# A nanobody against a bacterial ArsR family regulator

The target is a bacterial ArsR family transcriptional regulator, possibly one domain of it.

Target sequence: MSKEEKIMTLHPQGKAGVNILKRRYDFIKDFFLKIVQEHGTITFEKLGDMAVDQLTESFDGKVLWYIVTVKLDLEVRGIIERIPKTSPHQLRMKN

Starting nanobody, numbered sequentially along the chain: EVQLVESGGGLVQAGGSLRLSCVASGIDVEKYEMAWYRQPPGNERDWVATILMDVIQYADSVKGRFTVSRDNAKNTLYLQMNSLEPEDTATYYCWDSFDEIWGQGTLVTVSS

Modelled complex:
């Protein structure tokens, strides 16, 4: 079996990201963006709860760890953004 | 509202130890990425360590000397610093991924 492709995630605070399997990154990213798009805006806490509820049985990994890791990556890449002055902070698609 | 309050800084001799605390309110420290950063005098803020769930990462410069832990019942993140060197002198900050905010910092001075 050939080596599976990996992706280096980005982190917002001068820390190197983590090198993870691209298929896991893509799976979590697709879920993440589907939820954000369907809601328009959503709190990160609610999105995390939905991910744990919906993905724990099907995803071979620690769901919340990947959700947090991918959330930070998507923000640095400019794909999602936090809505200013919200607590708990809310997310939306950038653009 | 989320608040992060660091404490435990002070003056310590080289080779000594110090334990920093970061008390969080408004979030669960066990759910989100929490991190320690430090800012040496006249320099930029550098990453020190990260904890997310049961995964802990350290900067190479502190591996083997610093240990991150947390007490979920007290909603508190700790940084145990051993074998301190003058180069560890900095203001140490707690950061959370939930609101992406910083605490006020706590100063650690390591004298030779």

All structures and outcomes here come from computational prediction, and none from an assay.

## 1. Q to E at position 57

This mutant is predicted to be a stronger binder than the starting sequence. In CDR2, Q57 forms a hydrogen bond with target K15, and glutamate turns this into a salt bridge. The complementary charge probably explains the gain, although the binder's K31 and F98 lose some contacts elsewhere. The mutant becomes the parent sequence.

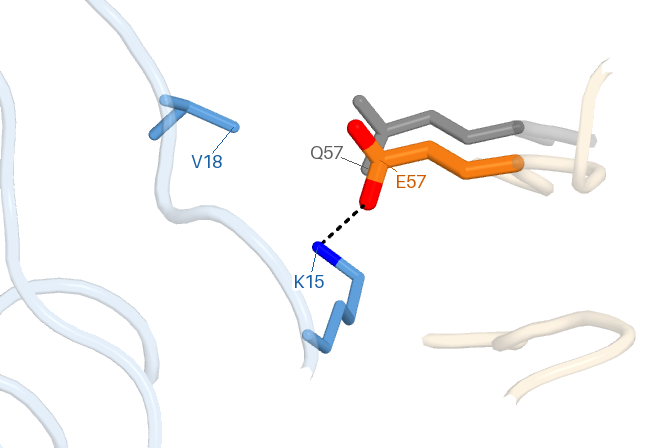
Q to E at position 57 beside target K15 and V18, with the old side chain gray, the new one orange and target residues blue. The close-ups each come from a single predicted structure, whose polar contacts are dashed; the description keeps to bonds found in a majority of the models.

## 2. M to R at position 53

If the binder takes on this edit, its predicted engagement with the target is severely impaired. M53 in CDR2 rests against L64 and W65 of a target helix, whereas the arginine mutant cannot be placed reliably. A longer, charged side chain presumably suits this nonpolar patch poorly. M53 stays.

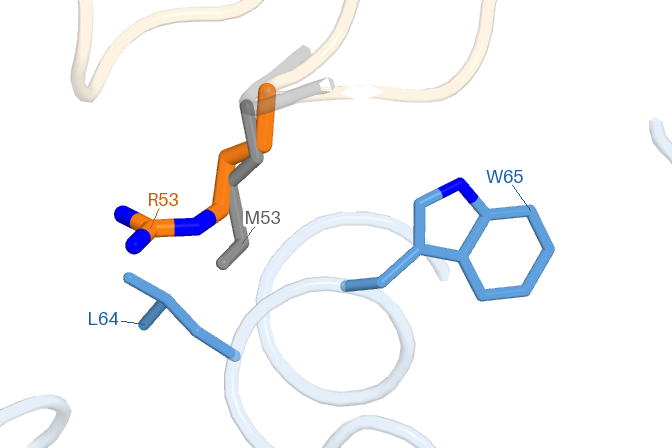
M to R at position 53, with target L64 and W65.

## 3. W to F at position 95

Modelled binding by this mutant trails far behind that of the parent sequence. W95 in CDR3 lies against the target's loop residues P12 and Q13. Phenylalanine yields no dependable model of the complex, suggesting that the smaller ring cannot replace the broad indole. The edit is dropped.

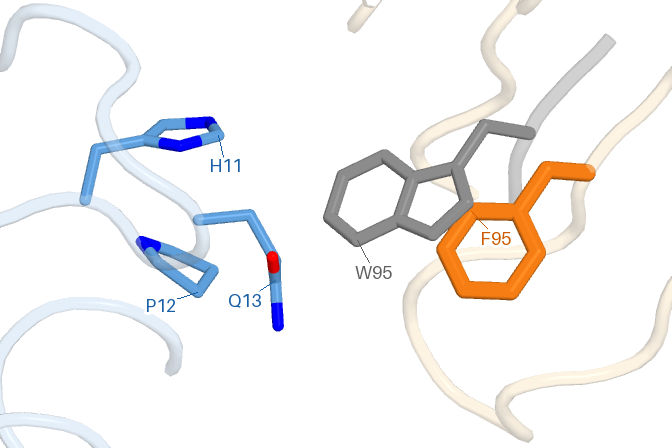
W to F at position 95, with target H11, P12 and Q13.

## 4. D to W at position 99

Against the target, this form is predicted to perform worse than the parent sequence. D99 in CDR3 makes a salt bridge with target R82 and a hydrogen bond with H89. Tryptophan gives these up for a backbone hydrogen bond to R82 and contact with the target's S87 and P88. Its bulk may be awkward beside this loop, and D99 is retained.

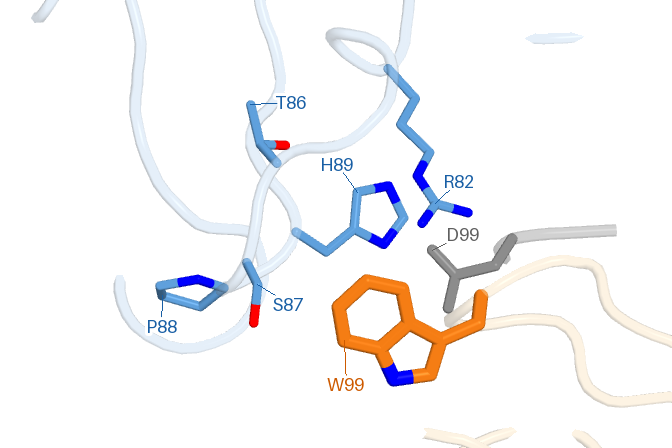
D to W at position 99, with target R82, T86, S87, P88 and H89.

## 5. D to S at position 99

The serine mutant is about equal to the parent sequence in predicted binding. Like tryptophan, serine trades the salt bridge to target R82 for a backbone hydrogen bond. Both edits also bring the binder's E100 near the like-charged target E75. These shared changes appear tolerable, which points to size as tryptophan's likelier problem. The parent keeps D99.

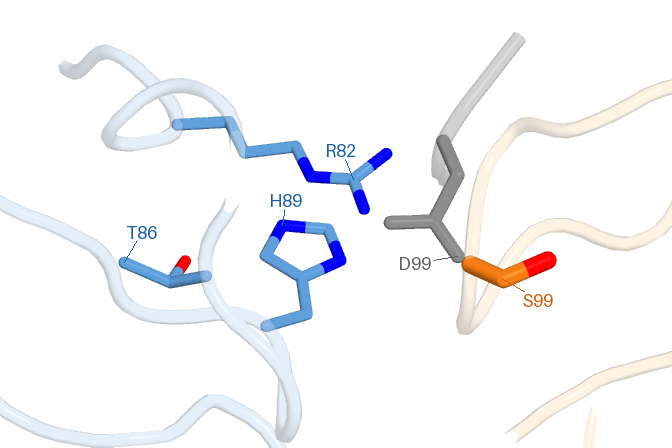
D to S at position 99, with target R82, T86 and H89.

## 6. L to E at position 52

With this edit, engagement with the target is expected to be impaired. L52 in CDR2 nestles against the target's helical W65 and V68, while the glutamate mutant has no reliably predicted binding mode. Stripping water from a carboxylate beside nonpolar groups is costly, which plausibly accounts for the loss. L52 remains.

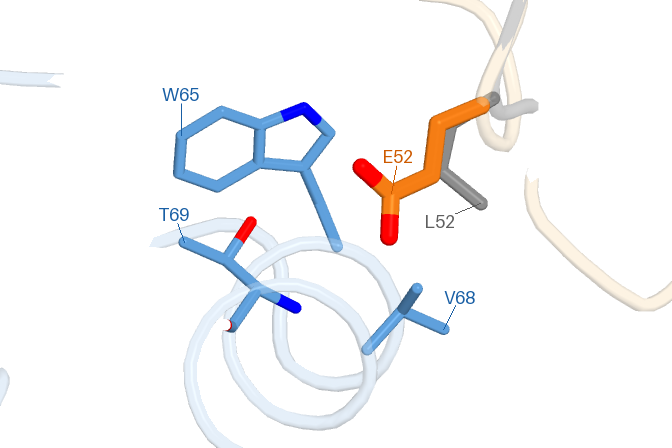
L to E at position 52, overlaid on the parent's pose, with target W65, V68 and T69.

## 7. M to W at position 53

Computed binding by this mutant falls far short of that of the parent sequence. Methionine touches target L64 and W65, but with tryptophan the placement of the binder becomes uncertain. Since arginine also fares badly, the site seems to need a slim, flexible side chain as well as a nonpolar one. The edit is discarded.

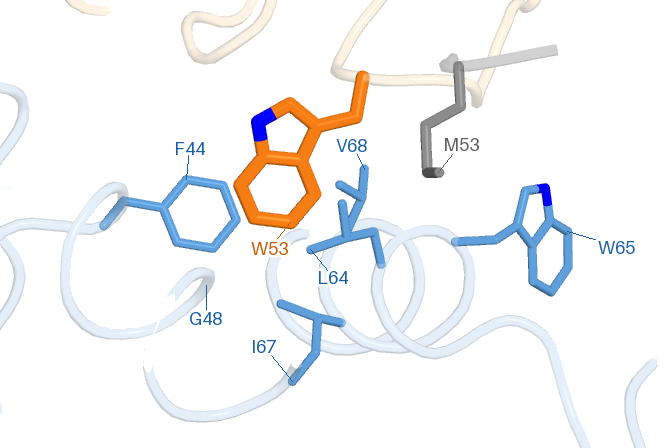
M to W at position 53, with target F44, G48, L64, W65, I67 and V68.

## 8. L to I at position 52

In the prediction, this form performs on a par with the parent sequence. Isoleucine preserves leucine's contacts with target W65 and V68, so the patch apparently accepts either branching pattern. A new salt bridge between binder K31 and target D49 accompanies the edit without an evident net benefit. The parent keeps L52.

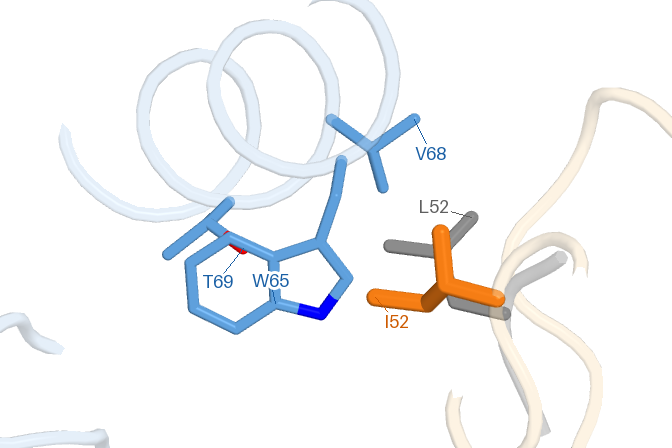
L to I at position 52, with target W65, V68 and T69.

## 9. F to W at position 98

This mutant is predicted to be a weaker binder than the parent sequence. F98 in CDR3 sits among target F44, V68, K71, L72 and H89. Tryptophan instead touches E45 and bonds to H89 through its backbone, while the binder's D99 loses its hydrogen bond to H89. The larger ring may be unable to settle among the helical residues, and it is not adopted.

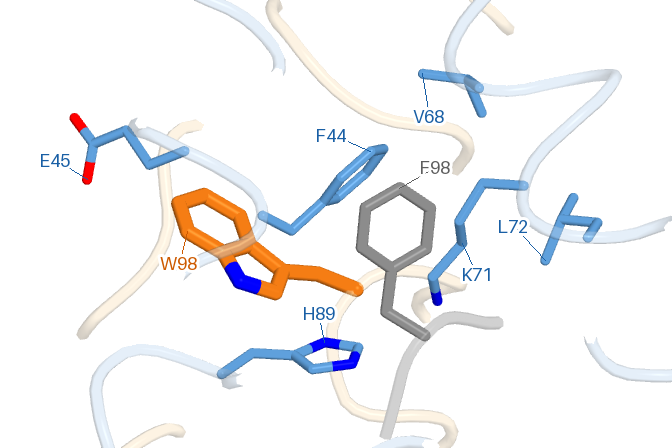
F to W at position 98, with target F44, E45, V68, K71, L72 and H89.

## 10. S to M at position 97

If the binder takes on methionine here, its modelled engagement is impaired. S97 in CDR3 lies against the target's helical L72. Although methionine might seem a natural partner for leucine, no trustworthy arrangement of the complex emerges, perhaps because space is short. S97 stays.

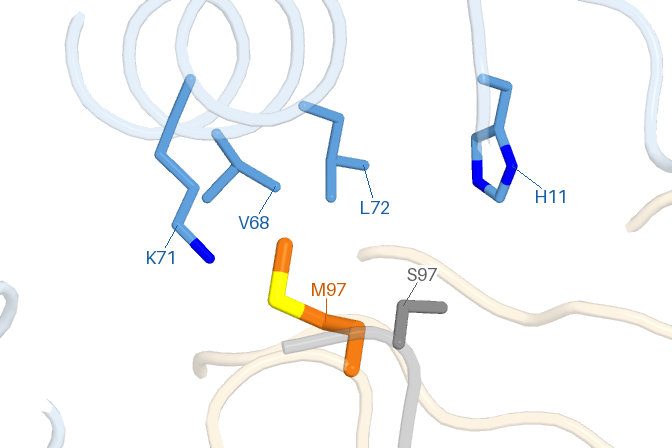
S to M at position 97, with target H11, V68, K71 and L72.

## 11. V to T at position 55

Predicted binding by this mutant surpasses that of the parent sequence. V55 in CDR2 leans against target W65. Threonine has nearly the same shape, but replaces a methyl group with a hydroxyl and forms a hydrogen bond to W65. That bond is a likely source of the gain, alongside new contacts from binder K31, Y32 and W95 to target L64, V68 and L72, respectively. This mutant becomes the parent sequence.

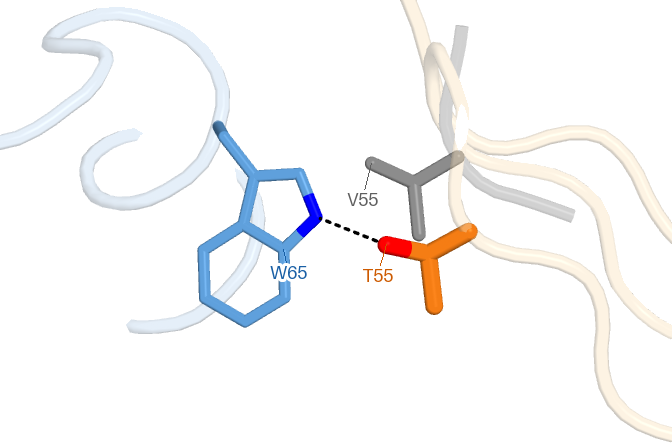
V to T at position 55, with target W65.

## 12. L to G at position 52

Against the target, the glycine form is expected to perform worse than the parent sequence. Leucine's contacts with target W65 and V68 vanish, and glycine makes no lasting contact of its own. The binder's T55 also loses its hydrogen bond to W65. Together with the glutamate and isoleucine mutants, this suggests that the position needs nonpolar bulk. L52 is kept.

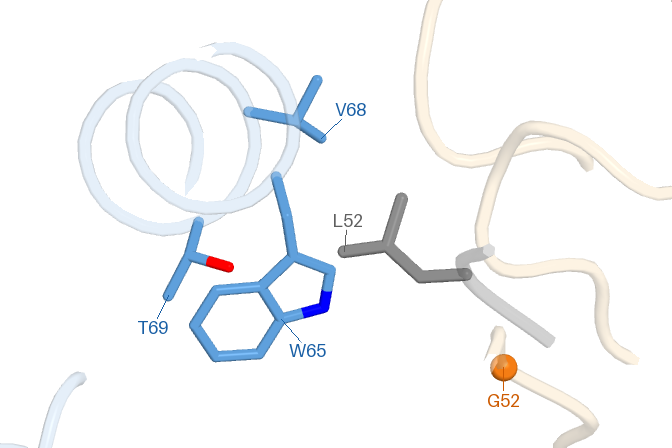
L to G at position 52, with target W65, V68 and T69.

## 13. T to I at position 55

The isoleucine mutant is a weaker binder than the parent sequence in the model. It still touches target W65 but cannot replace threonine's hydrogen bond, and binder Y32 loses contact with target F44 and V68. Both valine and isoleucine rank below threonine, supporting the inference that the hydroxyl matters. T55 remains.

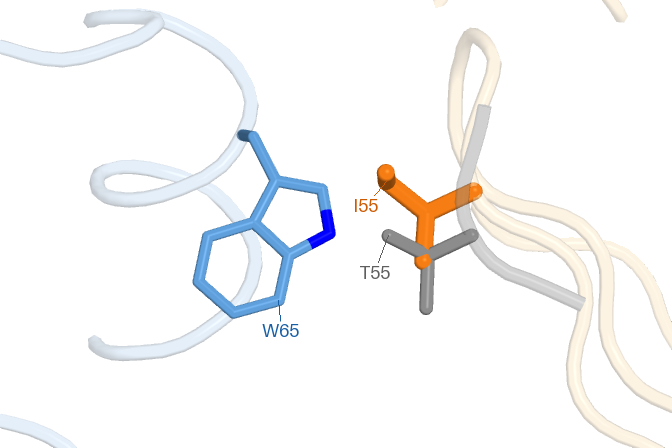
T to I at position 55, with target W65.

## 14. S to A at position 97

With alanine here, predicted engagement with the target is impaired. Contact with target L72 survives, but the backbone hydrogen bond from position 97 to target K71 disappears, as does the contact between binder W95 and L72. Alanine has the same backbone groups, so serine may act indirectly by shaping CDR3. As both a larger and a smaller residue lose ground, size alone seems insufficient to explain the preference. S97 is retained.

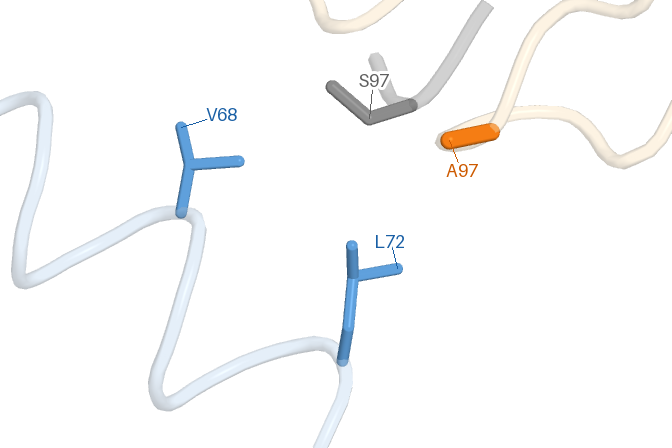
S to A at position 97, with target V68 and L72.

## 15. F to L at position 98

Computed binding by this mutant far surpasses that of the parent sequence. In the current parent, F98 touches target E45 and makes a backbone hydrogen bond to H89. Leucine keeps both and adds contact with target F44, while binder D99 gains a hydrogen bond to target S87. Given the loss with tryptophan, a compact side chain probably fits best, though these modest contact changes do not fully explain so large a gain. The edit is carried forward.

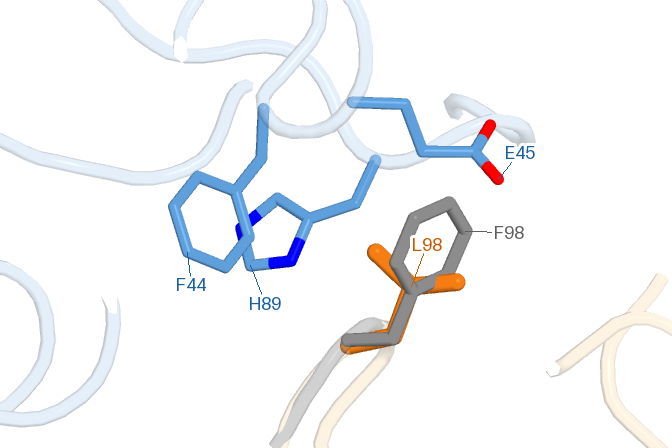
F to L at position 98, with target F44, E45 and H89.

## 16. Y to R at position 32

This form is predicted to perform far worse than the parent sequence. Y32 in CDR1 rests against target F44, and arginine exchanges that contact for a salt bridge with target E45. Meanwhile binder T55 loses its bond to target W65, and binder W95 parts from target H11 and L72. The new charge pair apparently cannot repay the lost aromatic contact and wider rearrangement. Y32 stays.

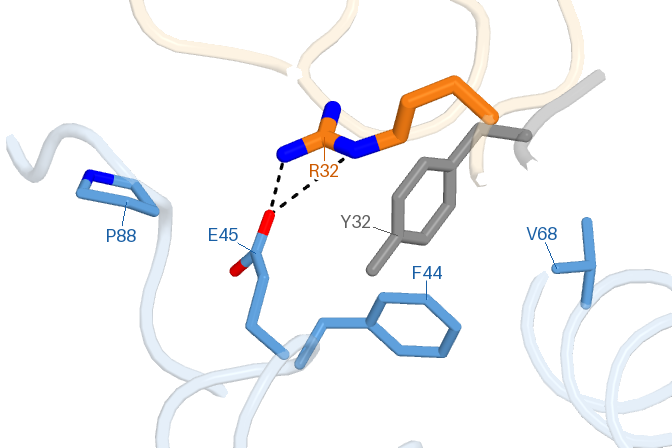
Y to R at position 32, with target F44, E45, V68 and P88.

## What the target asks of a binder

The best design combines Q to E at position 57, V to T at position 55 and F to L at position 98. It is predicted to bind far better than the starting nanobody, with a confidently modelled interface.

Final sequence: EVQLVESGGGLVQAGGSLRLSCVASGIDVEKYEMAWYRQPPGNERDWVATILMDTIEYADSVKGRFTVSRDNAKNTLYLQMNSLEPEDTATYYCWDSLDEIWGQGTLVTVSS

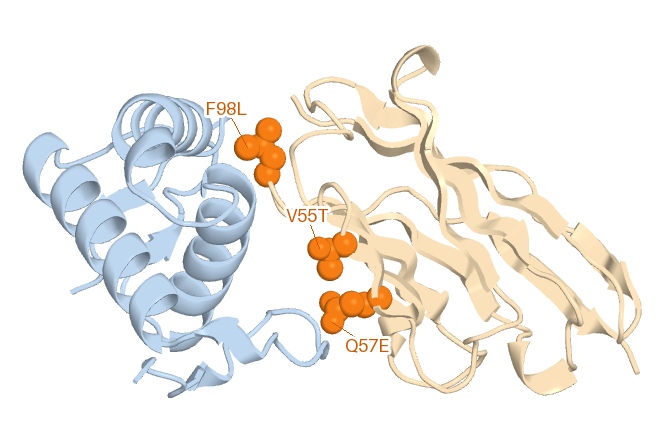
The final complex, with the target pale blue, the binder pale orange and side chains that differ from the start as orange spheres.

The predictions favor closely fitted side chains along the target's helical surface: tyrosine at binder position 32 and leucine at 98 against F44, leucine or isoleucine at 52 against W65 and V68, and methionine at 53 against W65. Tryptophan at 95 spans the target's H11, P12 and L72.

Polar groups are favored at particular sites: glutamate at binder position 57 for target K15, threonine at 55 for W65, and serine at 97 beside K71 and L72. Position 99 accepts aspartate or serine. The final model also pairs binder D54 with target K62, and binder E100 with target K71 and R82, although no edit tests these positions.

The predictions argue against charged replacements at binder positions 32, 52 and 53, added bulk at 53, 97, 98 and 99, trimming at 52, 95 and 97, and losing the hydroxyl at 55. A new salt bridge appears useful when it builds on an existing polar contact, and costly when it displaces a well-fitted aromatic ring.